The target was a thioredoxin from Bacteroidota: MKKLMILAMMATVSLSACSQTKQDNPETANQTASVANTTVVSENTSKPVEMNTQMFIDNIVDYKNSKEWDYKGDKPAVIDFYATWCGPCKRLSPILEELASEYNGQINFYKIDVDKEQELAAVFGIQSIPMVLLIPKEGKPYVVQGLRPKAELKQAIDSTLIK

The starting design was a 76-residue minibinder: MRRRYRRYVEVLSRMSPDDLEKRLSFIIDFILSRPRYSRRRIRYIIRVYEEAMKKLGAPKRARRVFREVLRRARAA

This is the structural model for those sequences.
């Protein structure tokens, strides 16, 4: 019984600060925040972008009309070849999301589902996943096979794509 | 892996032999140009393309392309 009176007194003091709730509920700010969240999501498209075969042809290399690697992009790229059933791929995904954010604006990050993009996967003969392509602006890509720690991937990216 | 192999052969066998030669030339050149490459991956790719070429009535074309790409890579 005696403890309840002390608790009520402290709660009253804390509730006096609620006058700041006005700043949290402007209707226009909520709708603007929703639109800004859509715009912020566009700015936060630093996450790896799902890539289909036509996007690969348009942005990476037209392997249907080229006998050799001829990179089309204006920035270095990283491509994660994965499948939804692949445990190590699932563990690699958050690592690549972090790296995509850290290199935002410098390197384009993509991911390709080998079960959805069957022609592309067949052309490359992808056998083991995850397989990560590190694509410099100039020269031939590098391959990182299998799950790697973030620090190792970052070192590989820095040494091959950032000079 | 065995299902993926058959799937690749099926997908590739829908192309013409000429298109398959271009694809094989591209992917073998890509693999051989890297500082380190997997011989197992090369053998796997050649097997897939050979089987697709057999289905298309051109069983020797894949091996011919591989030899040409290999010769080019050694000359460089």
């Amino acid at each position: 019984m005696k403890k309840l009176m002390i608790l009520a007194m402290m709660a009253t003091v804390s509730l006096s600060a609620c006058s700041q709730t006005k700043q949290d509920n402007p209707e226009t700010a909520n709708q603007t925040a929703s639109v800004a969240n859509t715009t912020v999501v566009s700015e936060n498209t630093s996450k790896p972008v799902e890539m289909n075969t036509q996007m690969f042809i348009d942005n990476i290399v037209d392997y249907k009309n080229s006998k050799e690697w001829d990179y089309k992009g204006d920035k270095p790229a990283v491509i994660d070849f994965y499948a939804t059933w692949c445990g190590p791929c699932k563990r690699l995904s958050p690592i690549l999301e972090e790296l995509a954010s850290e290199y935002n604006g410098q390197i384009n990050f993509y991911k390709i589902d080998v079960d959805k993009e069957q022609e592309l996967a067949a052309v490359f003969g992808i056998q083991s996943i995850p397989m990560v392509l590190l694509i410099p602006k100039e020269g031939k890509p590098y391959v990182v096979q299998g799950l790697r720690p973030k620090a190792e991937l970052k070192q590989a990216i820095d040494s091959t794509l950032i000079k | 892996m065995r299902r993926r192999y058959r799937r690749y052969v099926e997908v590739l066998s829908r192309m013409s032999p000429d298109d398959l030669e271009k694809r094989l030339s591209f992917i073998i050149d890509f693999i051989l140009s890297r500082p380190r490459y997997s011989r197992r991956r090369i053998r796997y790719i050649i097997r897939v393309y050979e089987e697709a070429m057999k289905k298309l009535g051109a069983p020797k074309r894949a091996r011919r392309v591989f030899r040409e790409v290999l010769r080019r890579a050694r000359a460089a």

The site centred on the target's helical stretch from Gln118 to Phe124 and the following loop, Gly125 to Gln127. It was flanked by a loop bearing Tyr63, Lys67 and Trp69, and by Lys140 to Val143, which lead into a strand. All structures and changes in binding described here were predictions, not measurements. Each mutant was made from the baseline, the best design up to that point. Edited residues are always the binder's, and the residues they touch are the target's.

The first mutant combined Tyr8→His in helix 1 with Ile27→Val in helix 2. Tyr8 had covered Ala121, Ala122, Gly125 and Ile126, hydrogen-bonding to the Ile126 backbone, while Ile27 met Phe124. The modelled interface improved, and both edits entered the baseline. His8 kept only the alanines, Val27 touched Val123 and Phe124, and the binder's Arg4 and Phe26 reached Gln127 and Ser66. Smaller side chains may have let the helices settle better, though neither edit could be credited alone.

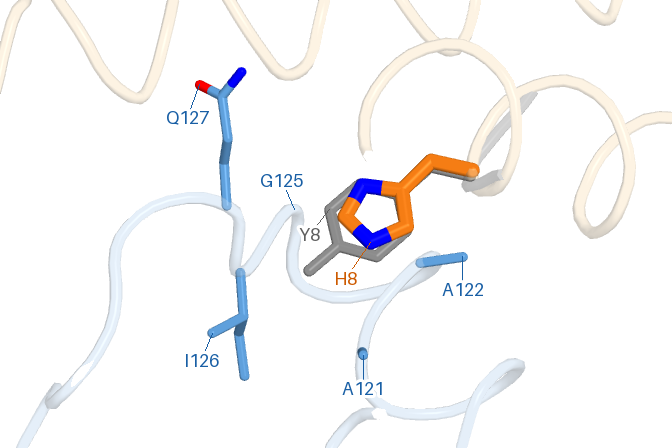
Tyr8→His beside target Ala121, Ala122 and Gly125 to Gln127, with the old side chain gray, the new one orange and the target's residues blue. Here and below, any dashes link polar atoms that lie close in one sampled model; the description keeps to bonds found in a majority of the models.

Ile45→Thr changed a helix 3 residue that rested against Phe124 and Gly125. The mutant was a far poorer predicted binder. Threonine only grazed those residues, so a shorter, more polar side chain probably left this nonpolar patch underfilled.

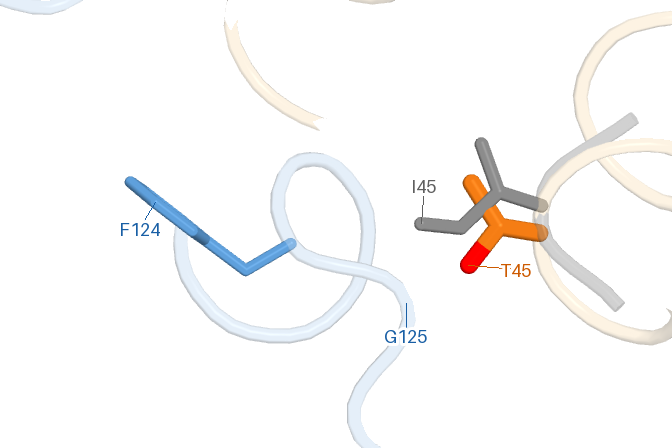
Ile45→Thr with target Phe124 and Gly125.

Leu12→Phe came with Ser38→Glu. Leu12 lay against Ala122 and Val123, and Ser38, in a loop, had no lasting partner. Predicted affinity was much lower. Phe12 kept the same neighbours and Glu38 brushed Val143, but the binder's Tyr49 lost its hydrogen bond to the Val123 backbone. The ring may have wedged the surfaces apart, although the glutamate could also have contributed.

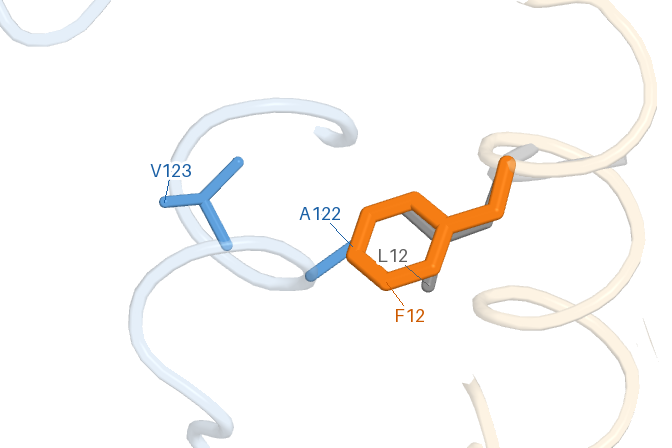
Leu12→Phe with target Ala122 and Val123.

Arg4→Lys was paired with Tyr44→Arg. In helix 1, Arg4 formed a salt bridge with Asp115 and touched Gln127; in helix 3, Tyr44 covered Gly125 and Gln127. The predicted effect was negative. Both new residues hydrogen-bonded to Gln127, Lys4 through its backbone, but the salt bridge and the cover over Gly125 were gone. Either loss could have outweighed the new bonds.

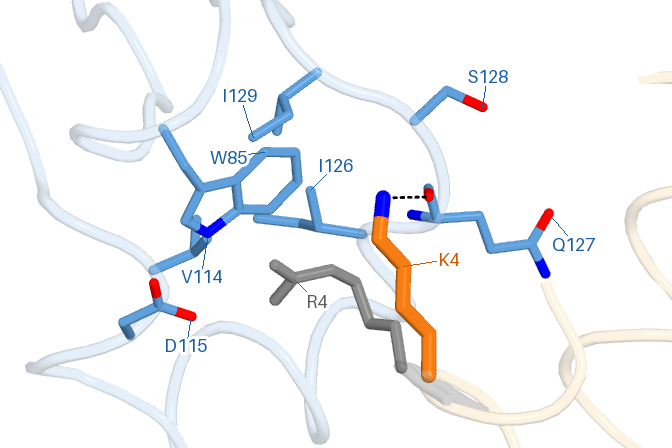
Arg4→Lys near target Trp85, Asp115 and Gln127.

Arg34→Leu replaced a residue in the loop after helix 2 that lay against Lys140 and Val143. This was a better predicted binder and became the baseline. The binder shifted on the target, with Leu34 meeting Pro141. Leucine plausibly suited that nonpolar surface, and it also removed a positive charge from beside Lys140.

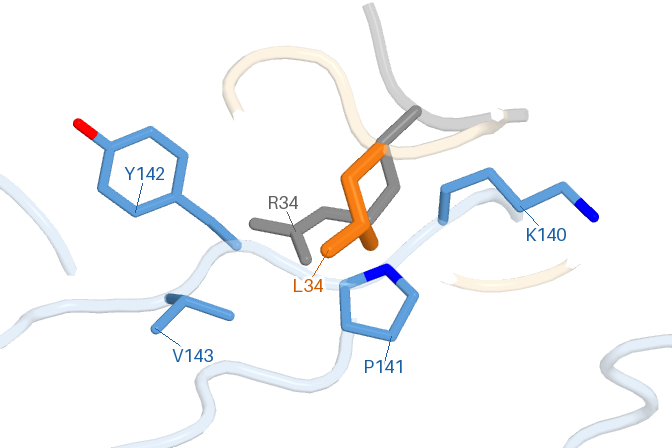
Arg34→Leu with target Lys140 to Val143.

Tyr49→His altered the helix 3 residue that hydrogen-bonded to the Val123 backbone. The modelled interface deteriorated. His49 made only glancing contact with Ala122 and Val123, and the binder's Val11 came away from Ala122. Histidine can donate a hydrogen bond, but was probably too short to make this one.

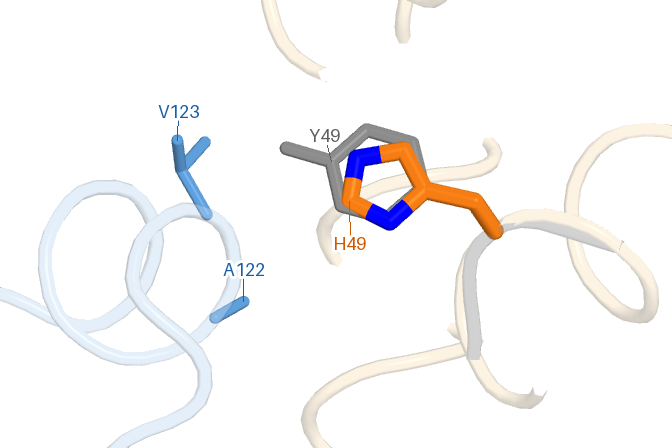
Tyr49→His with target Ala122 and Val123.

Arg7→Lys and Leu12→Ile both fell in helix 1. Arg7 made a salt bridge with Asp115 and touched Gln118, while Leu12 sat against Ala122 and Val123. The predicted effect was strongly negative. Lys7 hydrogen-bonded to Gln118 but gave up the salt bridge, and Ile12 retained leucine's partners. The lost charge pair, or the poorer fit of a β-branched residue in the helix, might have been responsible.

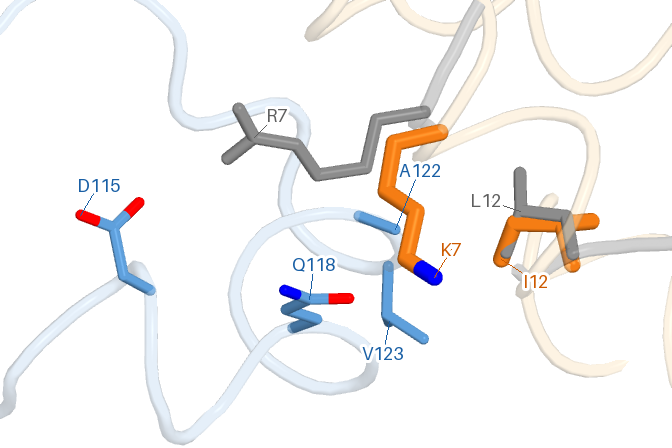
Leu12→Ile and Arg7→Lys with target Asp115, Gln118, Ala122 and Val123.

Tyr44→Ile, on its own, replaced the ring over Gly125 and Gln127. Predicted affinity was lower. Ile44 reached only Gln127, and the binder's Val27 and Ile45 lost Val123 and Phe124 respectively. Glycine leaves the backbone exposed, and a flat ring probably covers it better than a branched chain does.

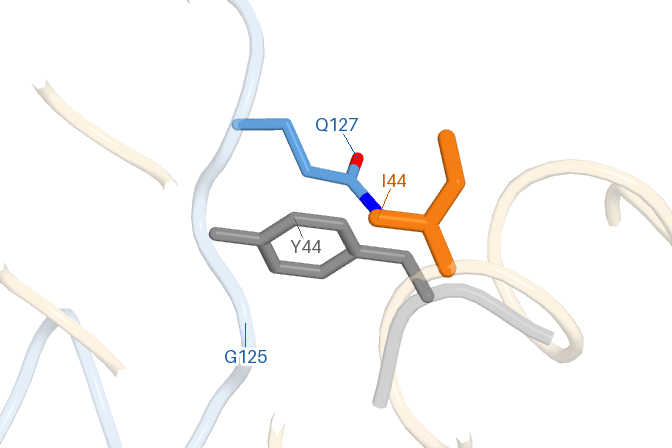
Tyr44→Ile with target Gly125 and Gln127.

Arg41→Ser and Tyr49→Glu changed helix 3 residues that hydrogen-bonded to the backbone of Phe124 and Val123, respectively. The modelled interface deteriorated sharply. Neither replacement held a steady contact, the binder moved, and its Arg23 lost a bond to the Lys64 backbone. Serine presumably lacked the reach, and a charged glutamate cannot donate to a backbone carbonyl.

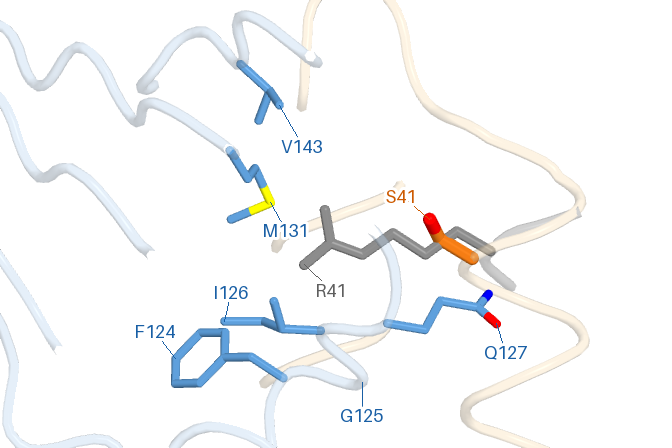
Arg41→Ser near target Phe124 to Gln127, Met131 and Val143.

Phe30→Pro was combined with Tyr44→His. Phe30, in helix 2, lay against Trp69 and Pro141, and Tyr44 against Gly125 and Gln127. The result was a much poorer predicted binder. His44 kept both partners and hydrogen-bonded to Gln127, whereas Pro30 touched Glu68 and Trp69 but not Pro141. The binder was displaced, its Phe26 losing Ser66 and Lys67. Proline was the likelier cause, since it removes the aromatic ring and disrupts helices, but it was not tested alone.

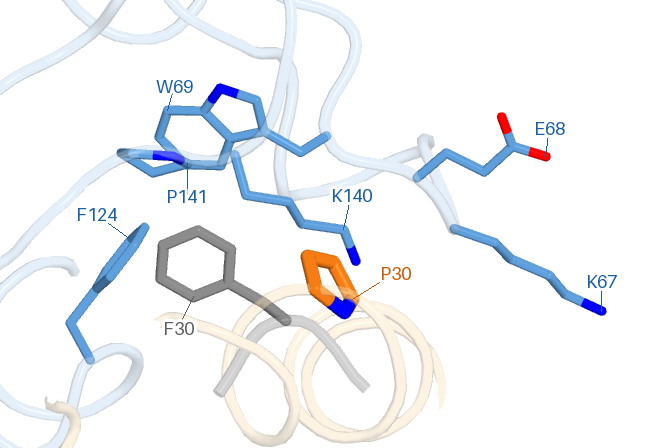
Phe30→Pro near target Glu68, Trp69, Phe124 and Pro141.

Ile45→Trp returned to the position against Phe124 and Gly125. Predicted affinity was far lower. Trp45 met Ala122 and Gly125, and the binder sat differently, its His8, Leu12 and Phe26 each losing a contact. Taken with the threonine mutant, this suggested a space suited to a medium-sized nonpolar side chain.

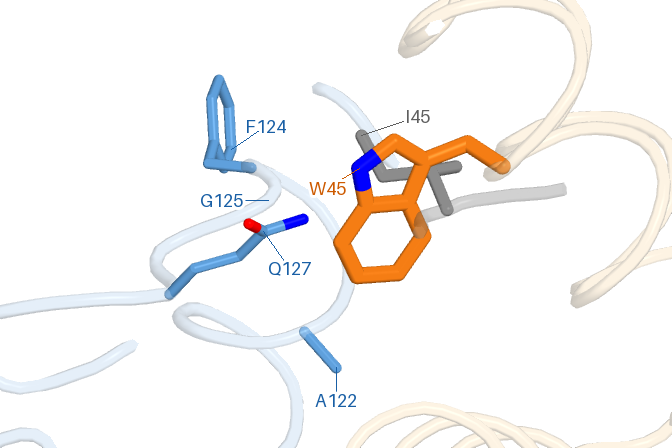
Ile45→Trp with target Ala122, Phe124, Gly125 and Gln127.

Phe26→Asn changed a helix 2 residue nestled among Val61, Tyr63, Ser66, Lys67, Glu68, Trp69 and Phe124. The predicted effect was large and negative. Asn26 hydrogen-bonded to Lys67 and the Lys64 backbone, but the ring's packing vanished, and the repositioned binder lost helix 1 contacts too. Polar bonds were apparently no substitute for filling this partly aromatic pocket.

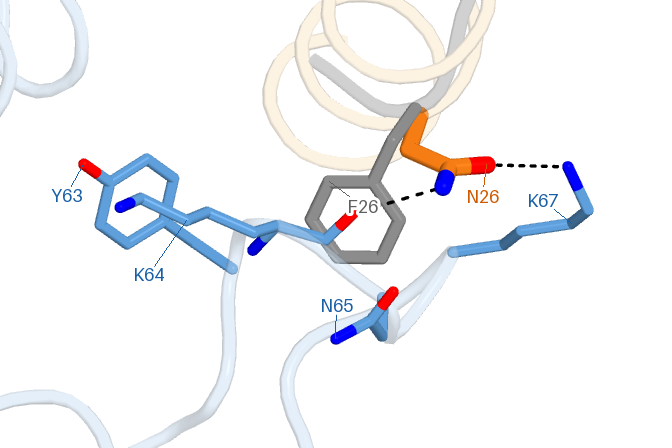
Phe26→Asn with target Tyr63, Lys64, Asn65 and Lys67.

Arg23→Glu and Arg40→Glu reversed charges in helices 2 and 3. Arg23 touched Tyr63, Lys64 and Val123 and hydrogen-bonded to the Lys64 backbone; Arg40 only skimmed Gln127. This mutant was a poorer predicted binder. Glu23 kept Tyr63 and Val123 but lost Lys64 despite their opposite charges, and Glu40 found no stable partner. Arginine's bond to the backbone may have mattered more than charge complementarity.

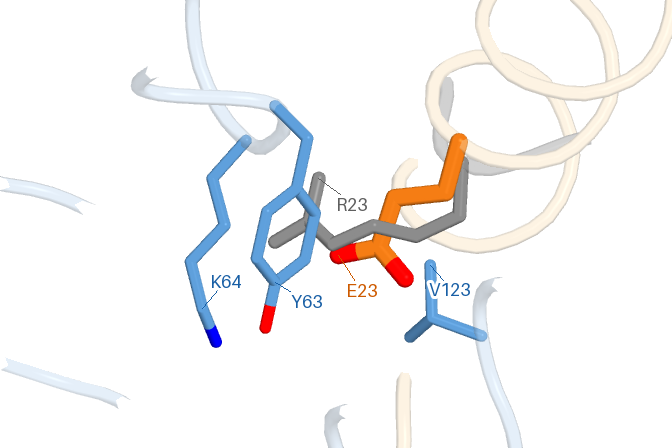
Arg23→Glu with target Tyr63, Lys64 and Val123.

Leu12→Trp came with Met15→Lys. Leu12 touched Ala122 and Val123, and Met15, just beyond helix 1, rested against Glu119. The modelled interface deteriorated badly. Trp12 added Glu119 to its contacts and Lys15 formed a salt bridge with it, yet the binder shifted and its Arg4, Arg23 and Phe26 each lost an interaction. Every replacement of Leu12 had kept its partners and still fared badly, hinting at a need for leucine's exact shape, though each came with a second edit.

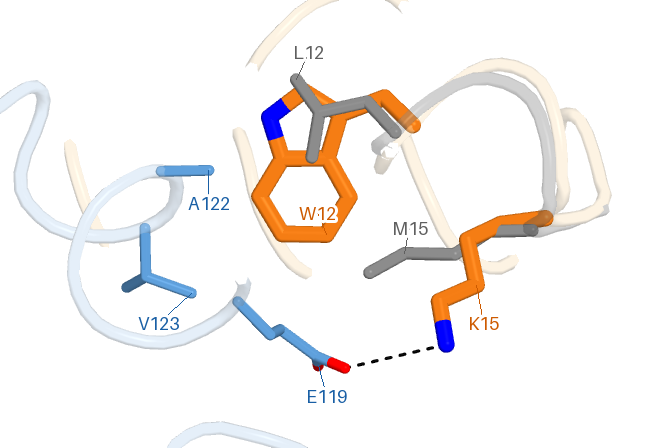
Leu12→Trp and Met15→Lys with target Glu119, Ala122 and Val123.

Asp29→Asn and Pro35→Gln lay in helix 2 and the following loop. Asp29 sat near the like-charged Glu68, and Pro35 scarcely reached Pro141. Predicted affinity was higher, and both edits joined the baseline. As the binder resettled, Asn29 touched Glu68 and hydrogen-bonded to the Lys67 backbone. Gln35 lay against Lys140 and Tyr142, bonded to the Lys140 backbone, and made a main-chain hydrogen bond with Pro141. Relief of repulsion and the backbone NH that proline lacks could both have helped.

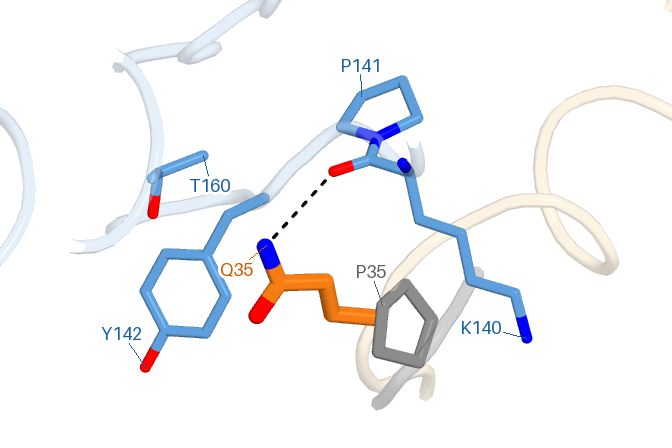
Pro35→Gln with target Lys140, Pro141, Tyr142 and Thr160.

Leu34→Tyr was paired with Tyr44→Phe. Leu34 now touched Pro141 and Val143, and Tyr44 still covered Gly125 and Gln127. The predicted effect was negative. Both replacements kept those partners and Tyr34 added Leu133, while the binder's Asn29 left Glu68 and its Arg41 lost a hydrogen bond to Gln145. With gains as well as losses, the contacts offered no clear explanation.

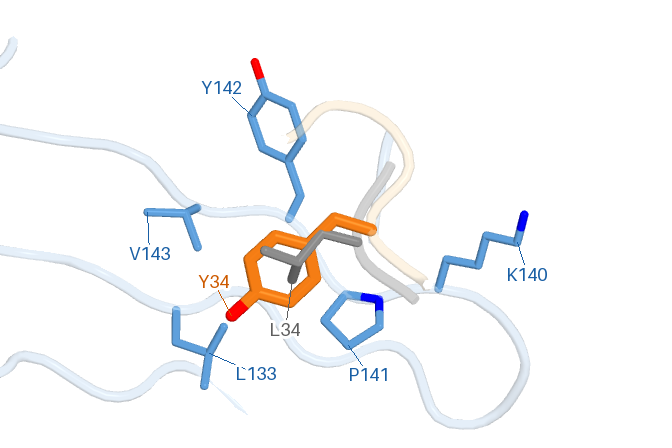
Leu34→Tyr with target Leu133 and Lys140 to Val143.

Ser25→Glu and Ser38→Asp changed a helix 2 residue that grazed Lys67 and a loop residue with no regular partner. Predicted affinity was essentially unchanged, and the baseline stayed. Glu25 leaned against Lys67 and Asp38 remained unengaged, so both positions were probably peripheral.

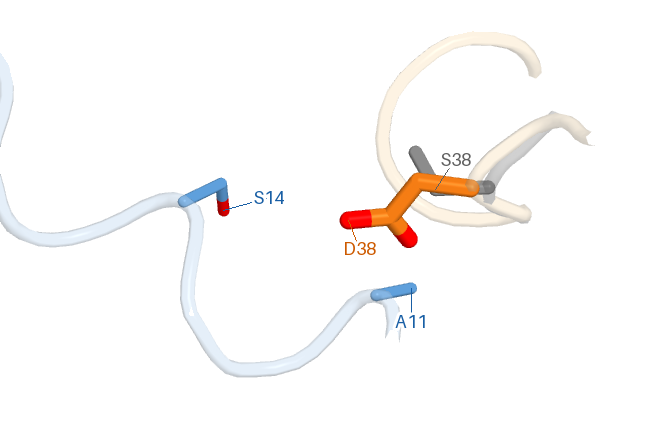
Ser38→Asp with target Ala11 and Ser14.

Arg4→Lys was then tried alone. In this baseline Arg4 touched Gln127 and hydrogen-bonded to its backbone. The predicted effect was about neutral, and the edit was not kept. Lys4 preserved the contact without the bond, which therefore seemed dispensable. This pointed towards Tyr44→Arg as the trouble in the earlier pair, although Arg4 then also had a salt bridge to lose.

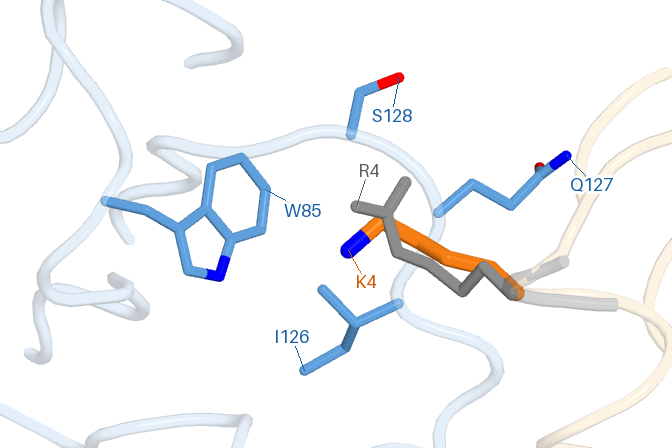
Arg4→Lys near target Trp85, Ile126, Gln127 and Ser128.

The best design carried Tyr8→His, Ile27→Val, Asp29→Asn, Arg34→Leu and Pro35→Gln. It was a far better predicted binder than the start, with a confidently modelled interface, and its sequence was: MRRRYRRHVEVLSRMSPDDLEKRLSFVINFILSLQRYSRRRIRYIIRVYEEAMKKLGAPKRARRVFREVLRRARAA

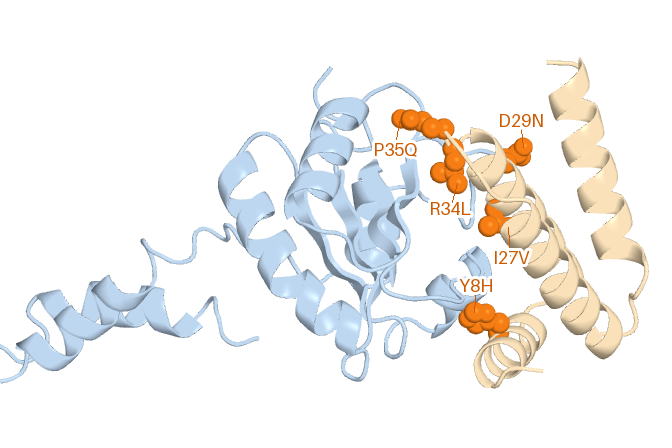
The whole final complex, with the target pale blue, the binder pale orange and the side chains that differ from the start as orange spheres.

The predictions favored a nonpolar core of closely fitted side chains. The binder's Phe26 filled the pocket by the target's Tyr63, Trp69 and Phe124, with Phe30 alongside. Against target Ala122 to Gly125, they favored leucine at binder position 12 and isoleucine at 45, although Ile45 was no longer a clear contact in the final model. The smaller His8 and Val27 did well as a pair. Around this core, the models preferred the binder's Tyr44 over target Gly125, and long hydrogen-bond donors, Arg23 and Tyr49, reaching the backbone of target Lys64 and Val123. At the edge they favored binder Leu34 by target Pro141 and, tested only together, neutral Asn29 by target Glu68 and Gln35 along target Lys140 to Tyr142.

The predictions argued against extra bulk at binder position 45 and probably 12, polar residues at 26 or 45, proline within helix 2, and shortening the donors that reach the target's backbone. New hydrogen bonds or salt bridges generally did not make up for disturbed packing.